# Changing a nanobody against a putative addiction module antidote protein

Our target was a bacterial protein annotated as a putative addiction module antidote. The site combined a largely hydrophobic helical surface, edged with acidic residues, with loops near both ends of the chain.

Target sequence: MEKIKTRPFDPARYLETEEDMAVYLTAALQEDDPALVGVVLGDIIRAYGMTQVAKLTGLSRTSLYKAFSADGNPSMGTVLKVIHALGISLSAARVPEAPAVSKTARKKPPKRVPASVPARATV

Starting nanobody: EVQLLESGGGLVQPGGSLRLSCAASGRTSSADATGWFRQAPGKGREFVATISLSDGTTYYGDSVKGRFTISRDNSKNTAYLQMNSLRAEDTAVYYCAAGFYVPFRGRRIFLALYWGQGTQVTVSS

A model of the two together, with the target as the first chain:
């Protein structure tokens, strides 16, 4: 059981830059859990500014709260509107496997452990 | 943003002990927790332990509870994993991770955002 400080824990407090937001979203996407992605986007929206995101996307604050909660199921269109407003773009890469070419020494160190299991832990 | 460097891995006999270190540098305010994960050959990554950087609360994976202890020295931005009573099945690459706890469905999840390069631990009879 966590020993609680006087204020609620809020991941938005640790998202100081747009790069922090992008790293956080990437980590959530790699967990393969849409509900977690929704919650994480909600945290990012609050860190960026709920009113500003609403303005940039044309969505109401209520719609953003609903869409980006643990119980929300935002459309891909809604997700794309939000991430573009935040200055984030999505790309796809093939999941690394035992390639025919085994010499990959020049790639940057990964920001995460090579993926075969999500990096989260319920505590 | 946050860079993590593990050290302390090596070869040890069953029943032995090792202490891993994870030194953090860069913008360390980007994380509120440090954790350890491990990956054995041919297996997926397994959660080992986390420690809250704000209040020191610890959590352990079931396979290591009672044998491993995570701790932190905030003045050095370094976390430690004391591994006692080591077994062959503890053989793995151990990765330090930094991140924070995410409230999710009435619980908390440690979500790792930054990773070290890993340090090999081999427990060999």
């Amino acid at each position: 059981m966590e020993k609680i400080k006087t204020r609620p824990f809020d991941p938005a407090r640790y998202l100081e830059t747009e790069e922090d937001m992008a790293v956080y979203l990437t980590a959530a996407l790699q967990e393969d859990d849409p509900a977690l992605v929704g919650v994480v986007l909600g945290d990012i929206i609050r860190a960026y500014g709920m009113t500003q995101v609403a303005k940039l996307t044309g969505l109401s604050r209520t719609s953003l709260y609903k869409a980006f909660s643990a119980d929300g199921n935002p459309s891909m269109g809604t997700v794309l509107k939000v991430i573009h407003a935040l200055g984030i773009s999505l790309s796809a890469a093939r999941v690394p496997e035992a390639p025919a070419v085994s010499k990959t020494a020049r790639k940057k160190p990964p920001k995460r452990v090579p993926a075969s299991v999500p990096a989260r832990a319920t505590v | 943003e946050v860079q993590l460097l593990e050290s302390g891995g090596g070869l040890v006999q069953p029943g032995g002990s090792l202490r891993l270190s994870c030194a953090a540098s860069g913008r360390t305010s980007s994380a509120d927790a440090t954790g350890w994960f491990r990956q054995a050959p041919g297996k997926g990554r397994e959660f080992v332990a986390t420690i809250s950087l704000s209040d020191g609360t610890t959590y352990y994976g079931d396979s290591v509870k009672g044998r491993f202890t995570i701790s932190r020295d905030n003045s050095k931005n370094t976390a430690y994993l004391q591994m006692n009573s080591l077994r062959a099945e503890d053989t793995a690459v151990y990765y330090c991770a930094a991140g924070f706890y995410v409230p999710f469905r009435g619980r908390r999840i440690f979500l790792a955002l930054y990773w070290g390069q890993g340090t090999q631990v081999t427990v060999s009879s």

Nobody measured binding here; every structure and outcome came from computational prediction. Each variant was compared with the baseline, the best design up to that point. Numbering runs sequentially along each chain, without an antibody scheme.

## P103→G and L111→P

Let's begin in the binder's CDR3, where P103 lay against target P11, and L111 against target Y24, A27, A28 and E31. With glycine and proline there, the variant ranked about the same, so the baseline stayed. G103 had no steady contact, while P111 kept target Y24 and A27. In the shifted pose, gains such as a salt bridge from binder R107 to target E31 may have offset the losses.

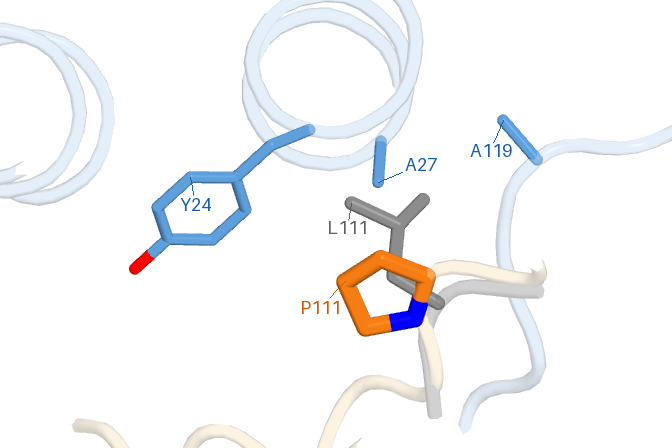
L111→P beside target Y24 and A27, with the old binder overlaid on the new pose, the old side chain gray, the new orange and the target blue. The close-ups each come from a single predicted structure, whose polar contacts are dashed; a bond that most other predictions lack is treated as absent in the text.

## S54→N, T57→S and F104→R

Binder S54 had no steady partner, T57 grazed target M1 and K3, and F104 rested on target A35, L36 and V39. Predicted affinity fell sharply with these changes, and no reliable pose emerged. Putting a charge on that hydrophobic patch was a plausible cause, though not isolated.

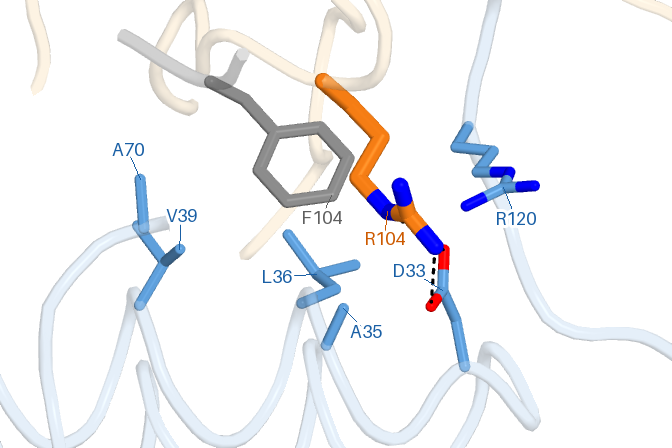
F104→R near target A35, L36 and V39.

## D55→Y and F104→Y

Here tyrosines replaced binder D55, which brushed target K3, and F104, on that same patch. The variant scored above the baseline and replaced it. Y55 met target F9, while Y104 kept the patch and added a hydrogen bond to target D33. Tyrosine supplies a hydroxyl without giving up the ring, but either change could have helped.

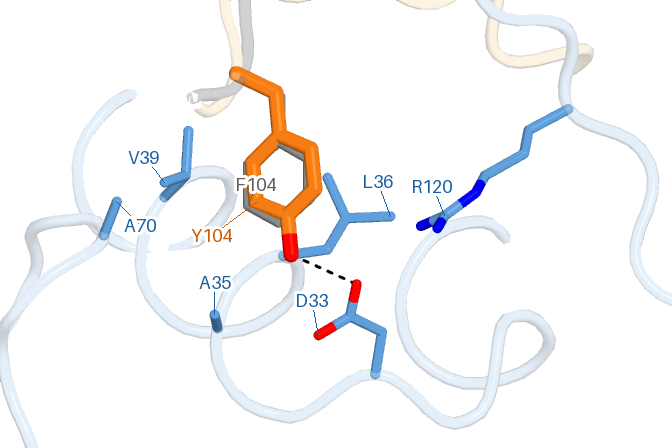
F104→Y with target D33, A35, L36 and V39.

## V102→I, L111→I and L113→M

All three binder residues touched target Y24; V102 also met target P11, L111 met A27 and E31, and L113 met V23 and A27. The changes gave a better predicted binder and were carried forward. The pose shifted, placing I102 on target F9, I111 on Y24 and L36, and M113 on V23 and Y24. The reshaped surface may have fitted better, allowing new hydrogen bonds from binder Y104 to target L36's backbone and binder Y114 to target D20.

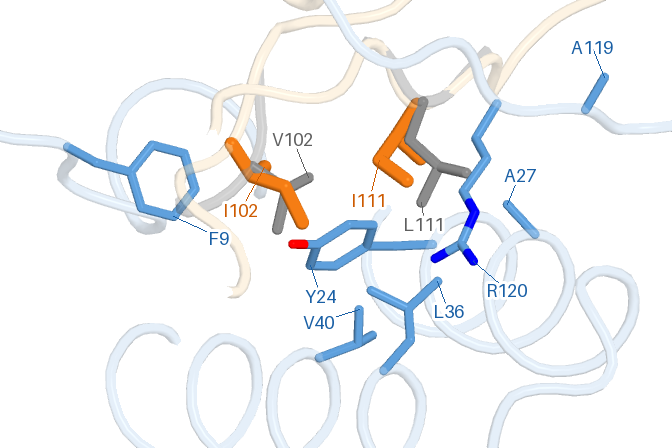
L111→I and V102→I among target F9, Y24 and L36.

## R27→L, Y59→M and Y104→I

Binder R27 formed salt bridges with target E16 and D20, Y59 touched target V123, and Y104 held the patch around target L36. This variant ranked far worse, with no dependable placement. Removing both the charge and the hydrogen-bonding ring probably cost too much.

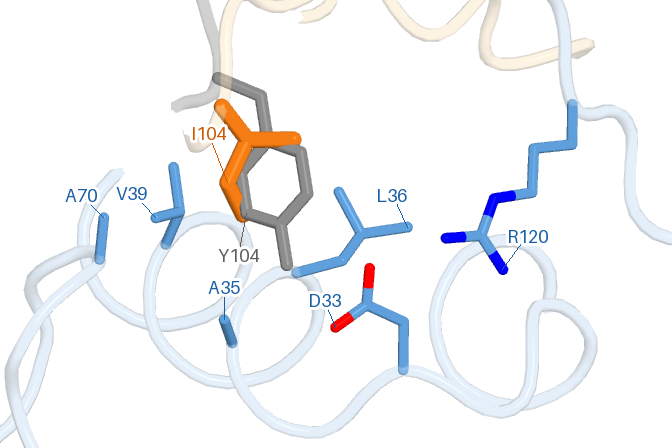
Y104→I beside target D33, L36 and V39.

## A31→T, F100→L and Y101→L

Binder A31 lacked a steady contact, F100 lay on target F9, Y14 and Y24, and Y101 on target V123. Predicted affinity rose, making this the baseline. In a shifted pose, L100 sat among target P11, Y14 and Y24, while T31 only grazed target Y14, and L101 target F9. Leucine may have suited that pocket better, although we cannot credit it alone.

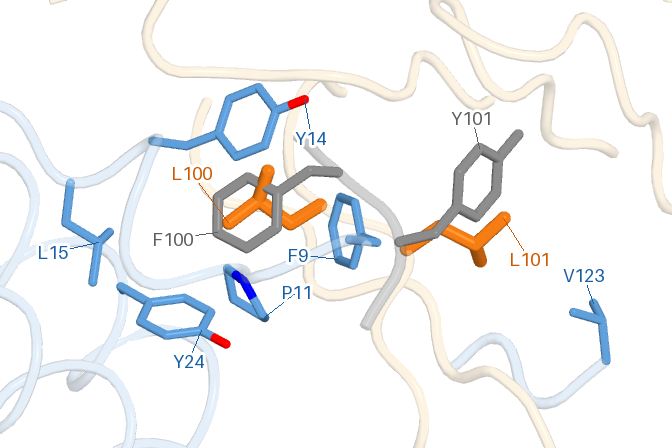
F100→L and Y101→L with target F9, P11, Y14 and Y24.

## Y104→M, F110→L and Y114→E

Each of these binder aromatics made hydrogen bonds: Y104 to target D33 and L36, F110 through its backbone to target A121, and Y114 to target D20. Replacing them gave a far poorer predicted binder. The pose moved, M104 kept only target A35 and L36, and L110 and E114 lost steady contact. The combined loss of packing and hydrogen bonds likely explained the drop.

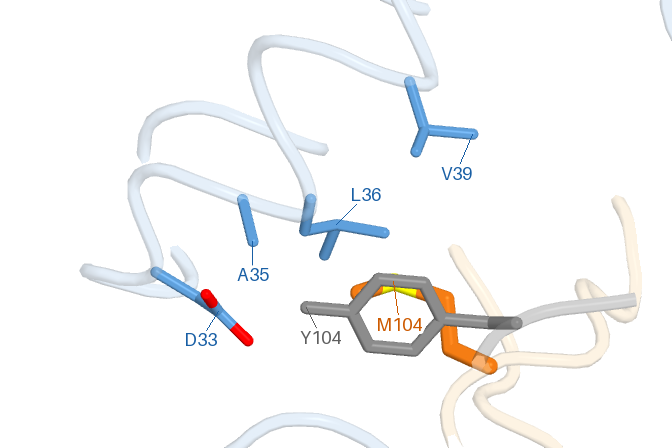
Y104→M near target D33, A35, L36 and V39.

## Y55→D, R105→L and M113→Y

By now binder Y55 leaned on target K5, R105 skimmed target A35, and M113 covered target V23 and Y24. The variant was inferior by the score. D55 had no steady partner, L105 brushed target A70, and Y113 kept methionine's partners. These contacts did not single out a cause.

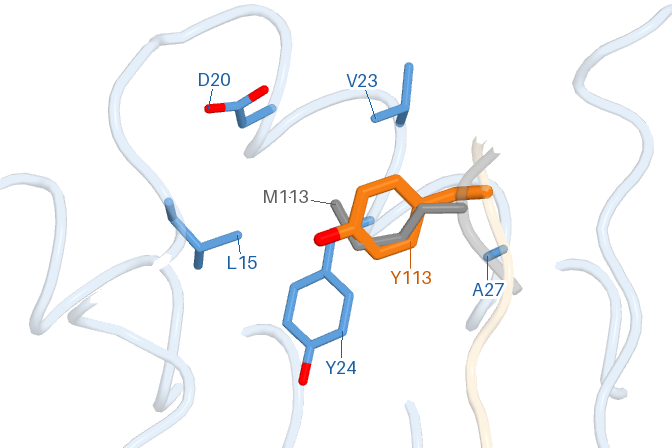
M113→Y beside target V23 and Y24.

## L101→F, P103→I and R107→I

Binder L101 lightly touched target F9, P103 packed against it, and R107 met target T122. With the three changes, the design scored below the baseline. F101 gained packing on target F9 and V123, and both isoleucines kept the old partners. However, the pose shifted and binder I109 left target L36, which may have outweighed the gain.

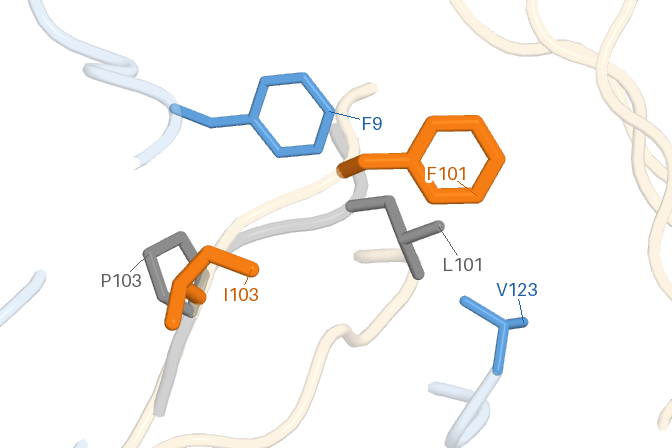
L101→F and P103→I with target F9 and V123.

## Y55→D, L100→N and I109→R

Binder Y55 touched target K5, L100 occupied the pocket of target P11, Y14 and Y24, and I109 rested on target L36. The variant ranked far worse. R109 kept that contact and formed salt bridges with target E31 and D33, yet D55 disengaged and N100 merely grazed target Y24. A polar amide in the hydrophobic pocket was a likely liability.

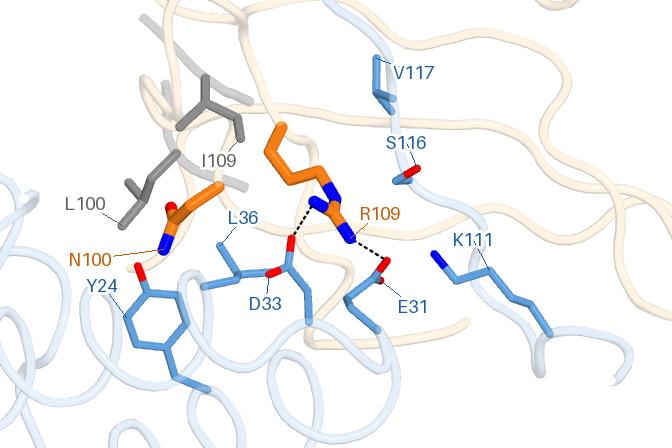
I109→R and L100→N among target Y24, E31, D33 and L36.

## Y55→D and I109→T

Again binder Y55, on target K5, and I109, on target L36, were changed, this time with L100 retained. Predicted affinity was essentially unchanged, and the baseline stood. D55 made no steady contact, while T109, in a shifted pose, touched target R120 and hydrogen-bonded to T122. This suggested that Y55→D alone had not caused the preceding drop.

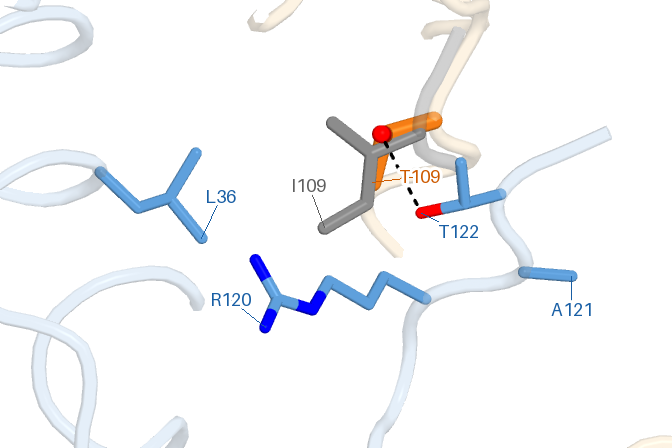
I109→T near target L36, R120 and T122.

## R108→Y, F110→L and M113→N

Now consider the target's tail. Binder R108 and F110 bonded backbone to backbone with target V123 and A121, while M113 lay on the helix at target V23 and Y24. The variant scored far below the baseline. The pose moved, both backbone bonds vanished, and N113 kept only target V23. The original side chains may have held the backbone in position to pair with the tail.

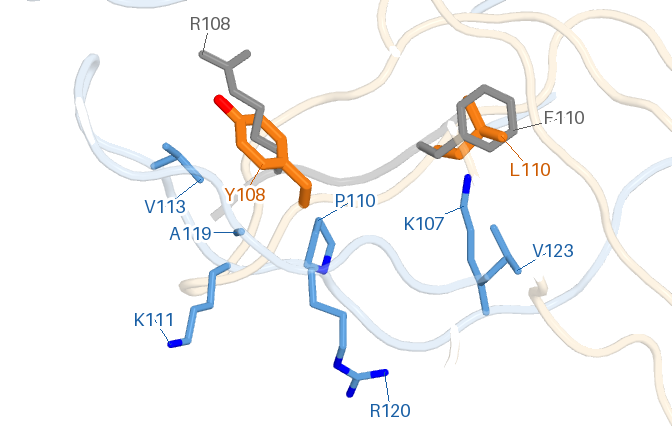
R108→Y and F110→L near target A119, R120 and V123, with the old binder overlaid on the new pose.

## L100→Q and Y114→W

Binder L100 sat in its pocket, and Y114 touched target V23 and hydrogen-bonded to D20. Predicted affinity fell steeply. As the pose shifted, Q100 kept target Y14 and Y24 but lost P11, and W114 kept only target V23. Polarity at position 100 was again a suspect, though the lost bond could have contributed.

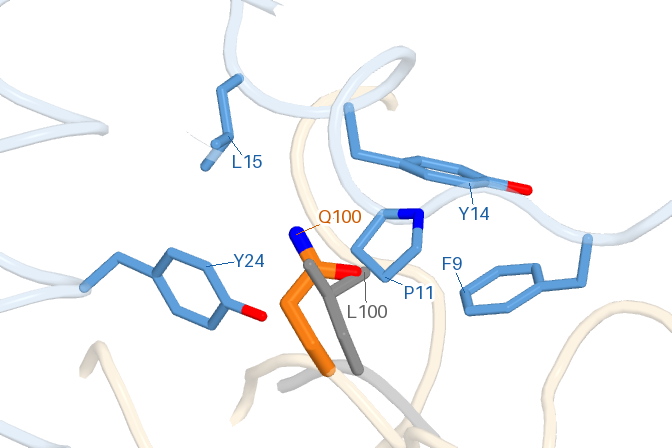
L100→Q among target P11, Y14 and Y24.

## Y55→F, L100→I and Y104→R

These changes affected binder Y55 on target K5, L100 in the pocket, and Y104 on the patch around target L36. The result was far inferior by the score and could not be placed with confidence. Both variants with arginine at 104 behaved this way, which implicated it without clearing the other changes.

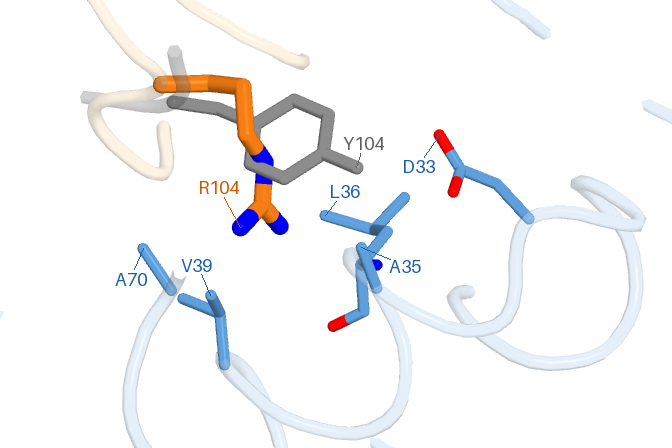
Y104→R beside target D33, L36 and V39, with the variant overlaid on the earlier pose.

## T28→I, T34→M and I109→R

Binder T28 and T34, in CDR1, had no steady target contacts, while I109 touched target L36. This variant ranked better and became the baseline. R109 formed salt bridges with target E31 and D33, packed on L36, R120 and T122, and hydrogen-bonded to T122, despite the like charge of target R120 nearby. Those gains offered the likeliest explanation, although I28 and M34, still off the interface, could have acted indirectly.

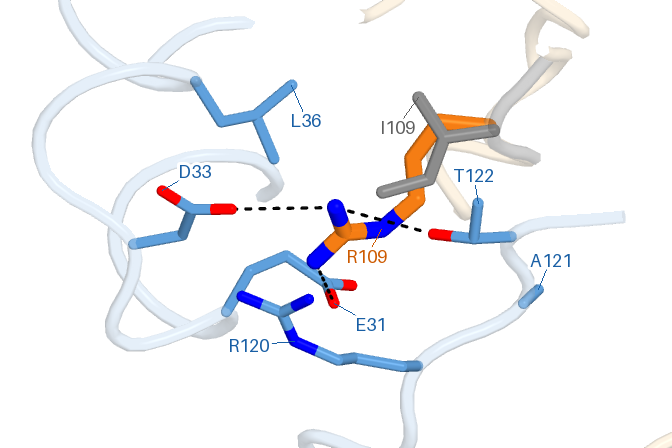
I109→R with target E31, D33, R120 and T122.

## Y55→D, L100→N and R109→K

In this baseline, binder Y55 grazed target R7, L100 filled its pocket, and R109 bridged target E31 and D33. The variant was a poorer predicted binder and was dropped. D55 lost contact, N100 only skimmed target Y14 and Y24, and K109 kept target E31 and L36 but not D33. The pose shifted, breaking binder F110's backbone bond to the tail. Both the poorly filled pocket and lysine's smaller network probably mattered.

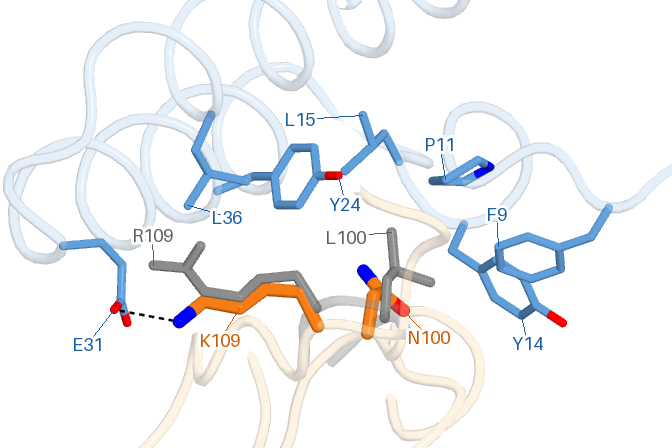
R109→K and L100→N among target Y14, Y24, E31 and L36.

## The changes carried forward

The best design carried T28→I, A31→T, T34→M, D55→Y, F100→L, Y101→L, V102→I, F104→Y, I109→R, L111→I and L113→M. It ranked far better than the start, with a confidently predicted interface.

Final sequence: EVQLLESGGGLVQPGGSLRLSCAASGRISSTDAMGWFRQAPGKGREFVATISLSYGTTYYGDSVKGRFTISRDNSKNTAYLQMNSLRAEDTAVYYCAAGLLIPYRGRRRFIAMYWGQGTQVTVSS

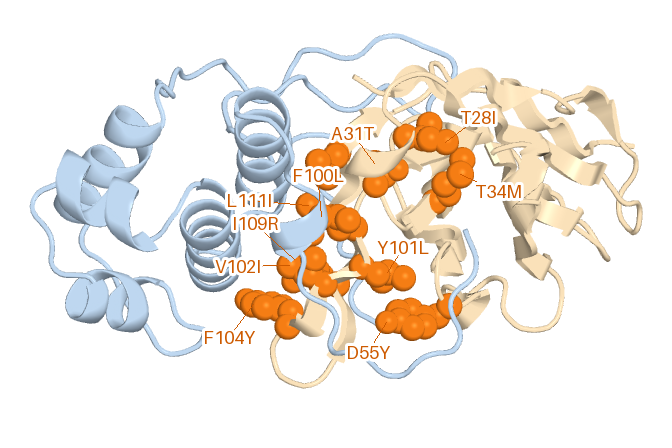
The final complex, with the target pale blue, the binder pale orange and changed side chains as orange spheres.

So what did this target want? The predictions favored an interface carried by CDR3, with hydrophobic side chains on the helices: leucine at binder position 100 against target P11, Y14 and Y24, with binder I111 and M113 also on target Y24. At 104 they favored tyrosine, covering target A35, L36 and V39 while bonding to D33. At 109 they favored arginine reaching target E31 and D33, provided binder L100 remained. Around this core, binder R27 paired with target E16 and D20, and the backbones of binder R108 and F110 held the tail.

The predictions disfavored variants with polar amides at 100, nonaromatic residues at 104 or leucine at 110, while position 55 looked more forgiving. Because changes always came in groups, each of these preferences remains an inference.